Fitting a nanobody to a Streptomyces DUF4262 protein

A histidine sits in a loop of the DUF4262 domain-containing protein from Streptomyces, near a helix that carries both acidic and hydrophobic side chains. That surface was the target for the nanobody described here. All structures and effects on binding below came from computational prediction, and none was measured in a laboratory.

Target sequence: MTRHDRYLQRLAEQVAARGYAVPHIFPVPDSGQPPYAYTVGLHVTHGYELAFSGLPGIASDVLGLLAEALAERGTTPAEGLAVDGLLHDGYSIRLRPVSDSARFPVIGALFPDLPALPAIWQALWPDPGHRFPGDADCRTTAAAQALL

Starting nanobody: QVQLVETGGGLVQAGGSLRLSCAASGRTSRLQSMAWFRQAPGTEREFVALIRRAGGTEYADSVKGRFVISRDNDKNMAYLQMNSLKSEDTAIYYCGAARKIPIYPISDPDLYDYWGQGTQVTVSS

Predicted starting complex, target first:
């Protein structure tokens, strides 16, 4: 069994045990691209997957709490939707639709019979001033948080 | 609704090691981050380290490379392995826990909802 096959098998075991896995992608150093993470398998219960760019130390926690909150509140993701209560000090998460589906190959690898990729929603995190990428004066650079 | 109890403090010679434990009880299923802070006489409570539910860690610069935080979510335990101890590490060590993800700055004690009573660590020269 190859190293890649063992990796996919571990993710498949997480999907079987918890309902989804959260692969983390670490781009080549000096690429100018931040790391990112996404859910694989969440679509079975939620109808969509979630993604998070940057801050690899909190990515799995944010995605897990976000998935729980959306389900508990009965909320369907929408562009610009703000989700409170996950981060401290009133910081919110803002949702946007993912535009670059090529960056999420593990979904198809673990779910090869899907007729199309499910919708993928990126959870944007704010700068210390409560601003998001695309807002005026946002301090977060593309090297810290990419739009996926 | 959450109680935190620290153990493992004591007297140790400089250069030595100690392992602190923090046991959480009560409604622990929603705890996101567990952290260690410390306070020496005449100082403010100082951030030492945190560990997030998914395993991510952060350290104060003063302890990086010497201290290792770890966590057992099934047992609701957090641990602080302290190596290469210095007299400057002498303090009461407090376990804290947060239900929301701490950010900006993680060193603010007000971001932590629950606290233990503390355990004394004394490093002799």
């Amino acid at each position: 069994m190859t190293r890649h096959d063992r990796y996919l098998q571990r993710l498949a075991e997480q999907v079987a045990a918890r309902g989804y896995a959260v692969p983390h992608i670490f781009p080549v150093p000096d690429s100018g691209q931040p790391p990112y993470a996404y859910t694989v398998g969440l679509h079975v219960t939620h109808g969509y997957e979630l993604a998070f760019s940057g801050l690899p130390g909190i990515a799995s926690d944010v995605l897990g709490l976000l998935a729980e909150a959306l389900a508990e509140r009965g909320t369907t993701p929408a562009e610009g939707l703000a989700v409170d209560g996950l981060l401290h000090d009133g910081y919110s998460i803002r949702l946007r639709p993912v535009s670059d589906s090529a960056r999420f190959p593990v979904i198809g690898a673990l779910f090869p019979d899907l007729p199309a990729l499910p919708a993928i929603w990126q959870a944007l995190w704010p700068d210390p001033g409560h601003r998001f990428p695309g807002d005026a004066d946002c301090r977060t650079t593309a090297a810290a948080q990419a739009l996926l | 609704q959450v109680q935190l109890v620290e153990t493992g403090g004591g007297l140790v010679q400089a250069g030595g090691s100690l392992r602190l434990s923090c046991a959480a009880s009560g409604r622990t299923s929603r705890l996101q981050s567990m952290a260690w802070f410390r306070q020496a006489p005449g100082t403010e409570r100082e951030f030492v380290a945190l560990i997030r539910r998914a395993g991510g860690t952060e350290y104060a610069d003063s302890v990086k490379g010497r201290f290792v935080i770890s966590r057992d979510n099934d047992k609701n335990m957090a641990y602080l392995q302290m190596n290469s101890l210095k007299s400057e590490d002498t303090a009461i060590y407090y376990c804290g826990a947060a239900r929301k993800i701490p950010i900006y700055p993680i060193s603010d004690p007000d971001l932590y909802d629950y606290w233990g009573q503390g355990t004394q660590v004394t490093v002799s020269s």

Residues are numbered sequentially along each chain, without an antibody numbering scheme. In the starting model, the nanobody's CDR3 loop lay against that histidine, target His88. Binder Ile101 formed backbone hydrogen bonds with target Leu86 and His88, while binder Lys100, Ile103, Tyr104 and Leu111 touched the surrounding loops. CDR1 and CDR2 met the target's helix and the residues just before it. Each trial was compared with the best design so far, called the parent sequence.

The first trial, p.Tyr104Lys in CDR3, was predicted to diminish binding. The tyrosine had rested against target Tyr91, Asp127 and Pro128 and hydrogen-bonded to the backbone of Pro126. Lysine made no lasting contact. A positive charge near an aspartate can look attractive, but a flexible chain probably could not replace the broad face of a ring. The starting design remained the parent sequence.

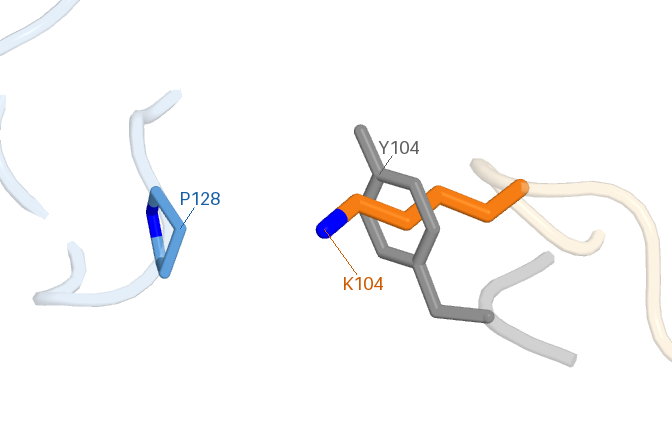
The p.Tyr104Lys substitution, with the old binder laid onto the new pose, the old side chain in gray, the new one in orange and target Pro128 in blue. Each close-up shows one of several predicted models, with close polar atoms joined by dashes; the description keeps to bonds found in a majority of the models.

With p.Gln32Met in CDR1, the modelled interaction got stronger. Glutamine had touched target Leu65, whereas methionine lay against both Leu65 and Asp61. Its nonpolar side chain plausibly suited the leucine better than an amide did. Contacts also appeared in CDR3, where binder Lys100 reached target Leu86 and binder Ile103 reached target Leu55 and Ile58. Met32 was carried forward.

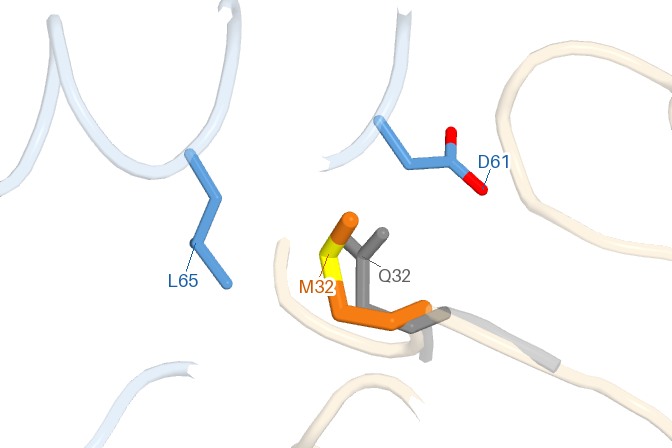
The p.Gln32Met substitution beside target Asp61 and Leu65.

The third trial, p.Arg30Tyr + p.Pro102Tyr + p.Tyr104Leu, gave a large predicted loss. In the parent sequence, Arg30 of CDR1 had formed a salt bridge with target Glu72, Pro102 of CDR3 had grazed target Ile58 and His88, and Tyr104 had covered the patch around target Tyr91. The variant could not be placed reliably on the target, so its contacts were unknown. The lost charge, the added bulk or the missing ring at 104 could each have contributed. None of these substitutions was kept.

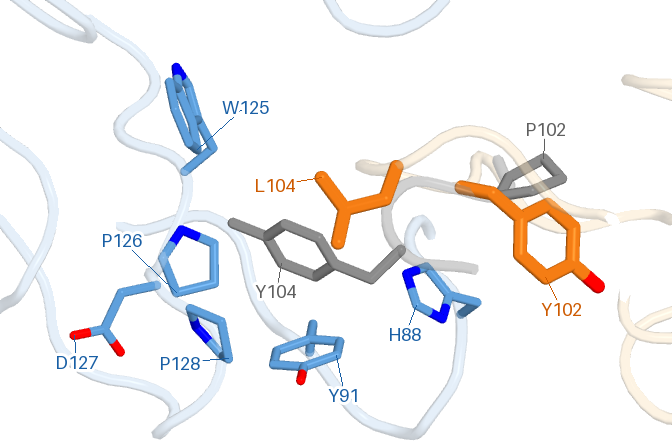
The p.Tyr104Leu + p.Pro102Tyr substitutions with target His88, Tyr91 and Trp125 through Pro128.

Next, p.Arg52Asn + p.Pro102Ile was predicted to stabilize the complex. In CDR2, Arg52 had leaned on target Ile58, and the shorter asparagine instead hydrogen-bonded to the backbone of target Gly57. Ile102, like the proline, only brushed target Ile58 and His88. Binder Arg53 gained a backbone hydrogen bond to target Asp61 but lost its salbridge with Glu68, while binder Ala54 and Lys100 lost contact with target Ser60 and Gly85, respectively. The new hydrogen bonds may have seated CDR2 better, although neither substitution was tested alone. Both entered the parent sequence.

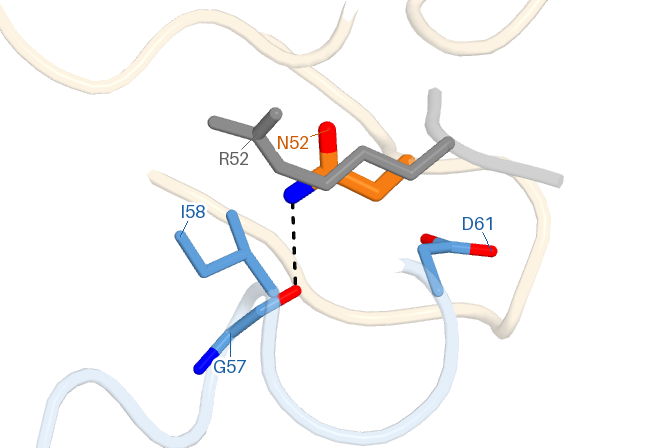
The p.Arg52Asn substitution near target Gly57, Ile58 and Asp61.

The fifth trial, p.Lys100Arg in CDR3, left predicted binding about the same. Lysine had lain along target Leu87 and His88, and arginine kept those contacts while adding Gly85. Either long, positively charged side chain seemed able to serve here. The parent sequence retained lysine.

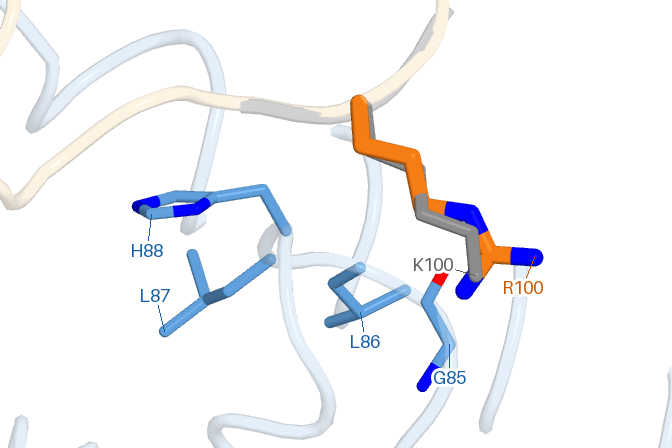
The p.Lys100Arg substitution alongside target Gly85, Leu86, Leu87 and His88.

The nanobody carrying p.Arg53Tyr in CDR2 was predicted to bind more tightly. Before and after, this position hydrogen-bonded to target Asp61 through its backbone, so the contacts did not explain the improvement. Tyr53 was carried forward.

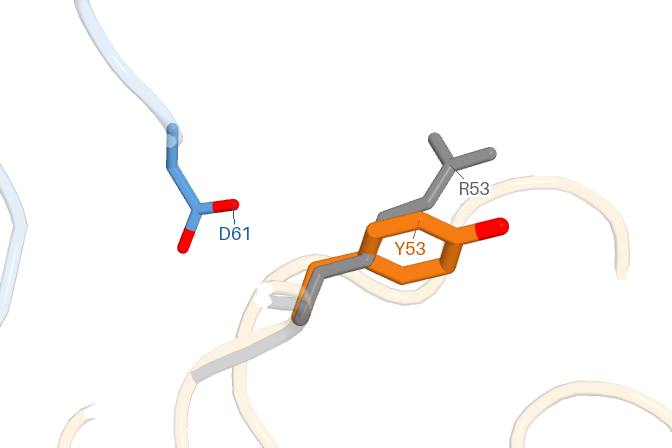
The p.Arg53Tyr substitution next to target Asp61.

In the seventh trial, p.Ile101Tyr in CDR3 was predicted to destabilize the complex severely. Isoleucine had nestled among target Ile58, Asp61, Val62, Leu65 and Leu87, a mostly hydrophobic pocket between the helix and the histidine's loop. With tyrosine, no dependable binding arrangement emerged. The larger ring and its polar hydroxyl probably fitted that space poorly. Ile101 stayed.

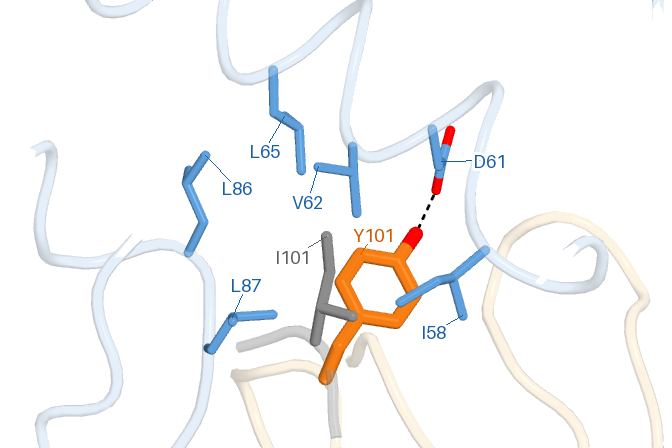
The p.Ile101Tyr substitution among target Ile58, Asp61, Val62, Leu65, Leu86 and Leu87.

With p.Asn52Ser + p.Lys100Arg + p.Tyr104Ser, the modelled interaction got weaker. Ser52 kept the hydrogen bond to target Gly57 and added another to Asp61, and Arg100 stretched along target Gly85 through His88. Binder Ala54 and Ile103 also picked up target Ser60 and Pro126, respectively. Ser104, however, scarcely reached target His88, whereas the tyrosine had hydrogen-bonded to target His88 and Pro126 and pressed against Tyr91, Trp125, Asp127 and Pro128. Losing the ring was the likeliest cause, though this trial did not isolate it. The parent sequence was unchanged.

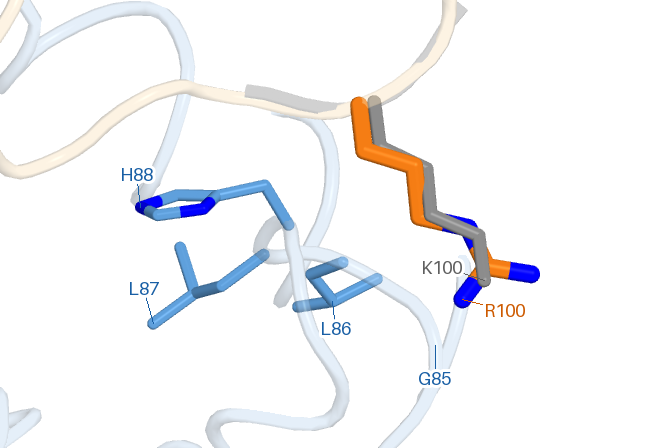
The p.Lys100Arg substitution from this combination, with target Gly85 through His88.

The ninth trial, p.Ile101His, was predicted to diminish binding sharply. The isoleucine had occupied the pocket around target Val62 and Leu87, but the histidine variant had no trustworthy placement. A flat, polar ring was presumably a poor substitute for a branched hydrocarbon among these aliphatic side chains. The substitution was dropped.

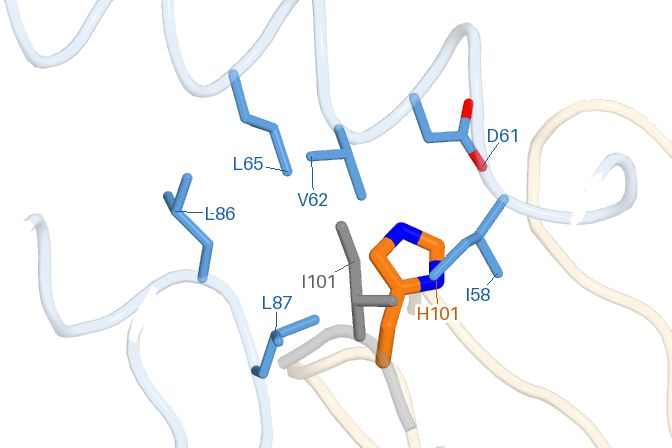
The p.Ile101His substitution with target Ile58, Asp61, Val62, Leu65, Leu86 and Leu87.

The combination p.Thr28Val + p.Ser29Thr + p.Pro109Ile made little difference to predicted binding. Positions 28 and 29 in CDR1 and 109 in CDR3 had no persistent contact with the target before or after, which may be why they tolerated the substitutions. The parent sequence was kept.

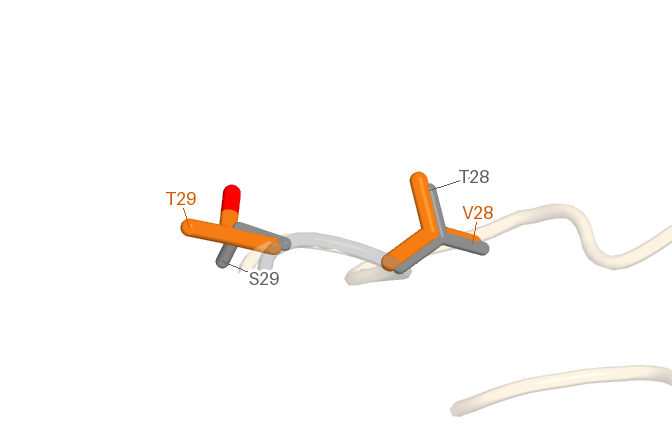
The p.Thr28Val + p.Ser29Thr substitutions, with no target residue close enough to be drawn.

In the eleventh trial, p.Arg30Asn + p.Ile101Ser produced a large predicted loss. Binder Arg30, by now paired with target Glu68, gave up its charge, and the pocket-filling isoleucine became a small polar residue. The resulting complex was too uncertain for its contacts to be read. An underfilled pocket would fit the earlier sensitivity of position 101, but the missing salt bridge could also have mattered. Neither substitution was retained.

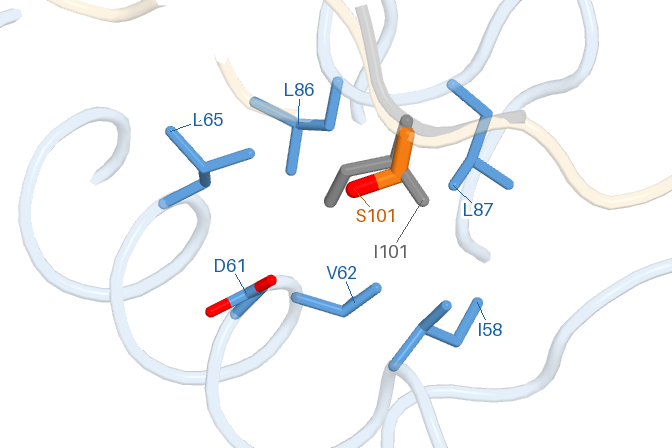
The p.Ile101Ser substitution amid target Ile58, Asp61, Val62, Leu65, Leu86 and Leu87.

The next trial, p.Ser33Ala + p.Ala54Ser + p.Leu111Pro, was predicted to boost binding. In CDR2, Ser54 preserved alanine's backbone hydrogen bond to target Asp61 and added one from its side chain, a small hydroxyl being a natural partner for a carboxylate. Position 33 in CDR1 still made no steady contact, and Pro111 in CDR3 rested on target His88 as leucine had. The extra hydrogen bond offered the most visible explanation, but effects of the other substitutions on loop shape could not be excluded. All three joined the parent sequence.

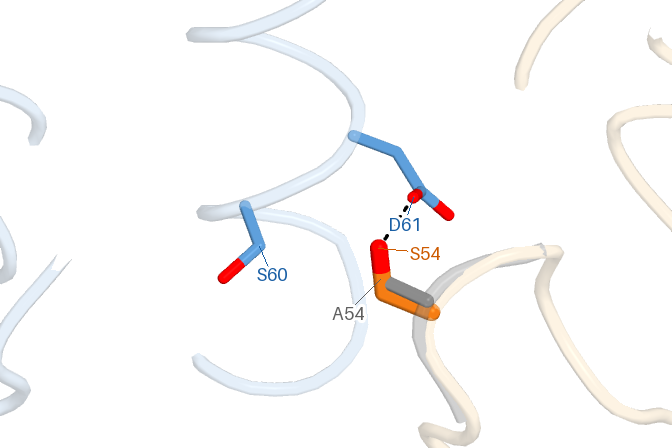
The p.Ala54Ser substitution beside target Ser60 and Asp61.

The nanobody with p.Ile101Asn was predicted to bind more weakly. Asparagine maintained the backbone hydrogen bonds with target Leu86 and His88 and still touched Val62, but the packing against Ile58, Asp61, Leu65 and Leu87 disappeared. Because the backbone pairing survived, this trial suggested that isoleucine's hydrophobic side chain mattered in its own right. The parent sequence kept Ile101.

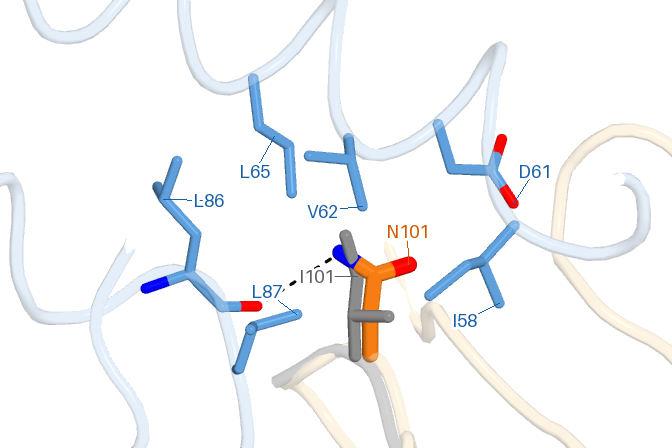
The p.Ile101Asn substitution among target Ile58, Asp61, Val62, Leu65, Leu86 and Leu87.

With p.Arg30His + p.Ile102Asn + p.Tyr104Leu, the modelled interaction got much weaker. His30 replaced the salt bridge to target Glu68 with a hydrogen bond and lay against Leu65 and Glu68. Asn102 lost isoleucine's contact with target His88 and only skimmed Ile58. Leu104 touched target Tyr91 alone, without the tyrosine's wider packing or hydrogen bonds. Binder Lys100 gained target Leu86, while binder Ile103 gained target Pro126 but lost its backbone hydrogen bond to His88. CDR3 appeared to have loosened its hold, although no single substitution could be blamed. The set was discarded.

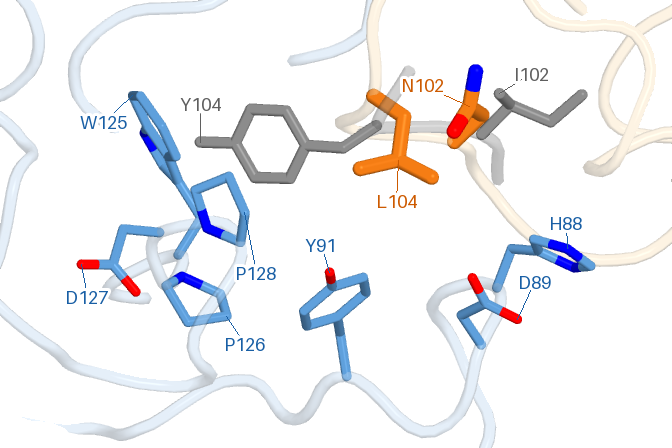
The p.Tyr104Leu + p.Ile102Asn substitutions with target His88, Asp89, Tyr91 and Trp125 through Pro128.

The fifteenth trial, p.Arg30Lys + p.Ile101Tyr, was predicted to destabilize the complex greatly. Arg30 had paired with target Glu68 and Ile101 had filled the pocket, but the variant found no reliable position on the target. Lysine preserved the positive charge, and tyrosine at 101 had already caused a large predicted loss alone, making it the more probable cause. Neither was adopted.

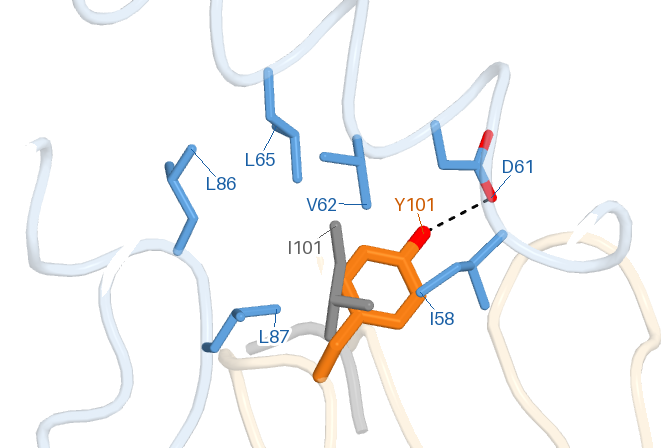
The p.Ile101Tyr substitution from this pair, with target Ile58, Asp61, Val62, Leu65, Leu86 and Leu87.

The best design overall came from the twelfth trial and carried p.Gln32Met + p.Ser33Ala + p.Arg52Asn + p.Arg53Tyr + p.Ala54Ser + p.Pro102Ile + p.Leu111Pro. It showed a large predicted gain over the starting nanobody, and its interface was modelled with confidence.

Final nanobody: QVQLVETGGGLVQAGGSLRLSCAASGRTSRLMAMAWFRQAPGTEREFVALINYSGGTEYADSVKGRFVISRDNDKNMAYLQMNSLKSEDTAIYYCGAARKIIIYPISDPDPYDYWGQGTQVTVSS

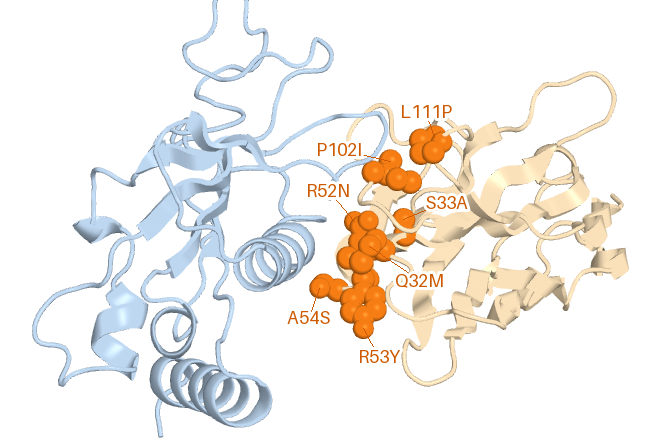
The whole final complex, with the target in pale blue, the binder in pale orange and the side chains that differ from the start as orange spheres.

Against this target, the predictions favored an interface carried by binder positions 101 and 104. Isoleucine at 101 filled the hydrophobic pocket lined by target Ile58, Val62, Leu65 and Leu87 while its backbone paired with the His88 loop. Tyrosine at 104 spread across target Tyr91, Trp125, Asp127 and Pro128 and hydrogen-bonded to Pro126. Between them, binder Ile102 and Ile103 supplied further nonpolar packing, and position 100 accepted either lysine or arginine.

Along the helix, the predictions favored binder Met32 against target Leu65 and, for reasons the contacts did not reveal, binder Tyr53. Compact hydrogen-bonding side chains at 52 and 54 suited target Gly57 and Asp61, and arginine at 30 complemented target Glu68, although these positions were only varied in combinations. The substitutions to avoid were those that put an aromatic or polar side chain at 101 or removed the tyrosine at 104. Every design that did either was predicted to bind more weakly, even when it gained contacts elsewhere.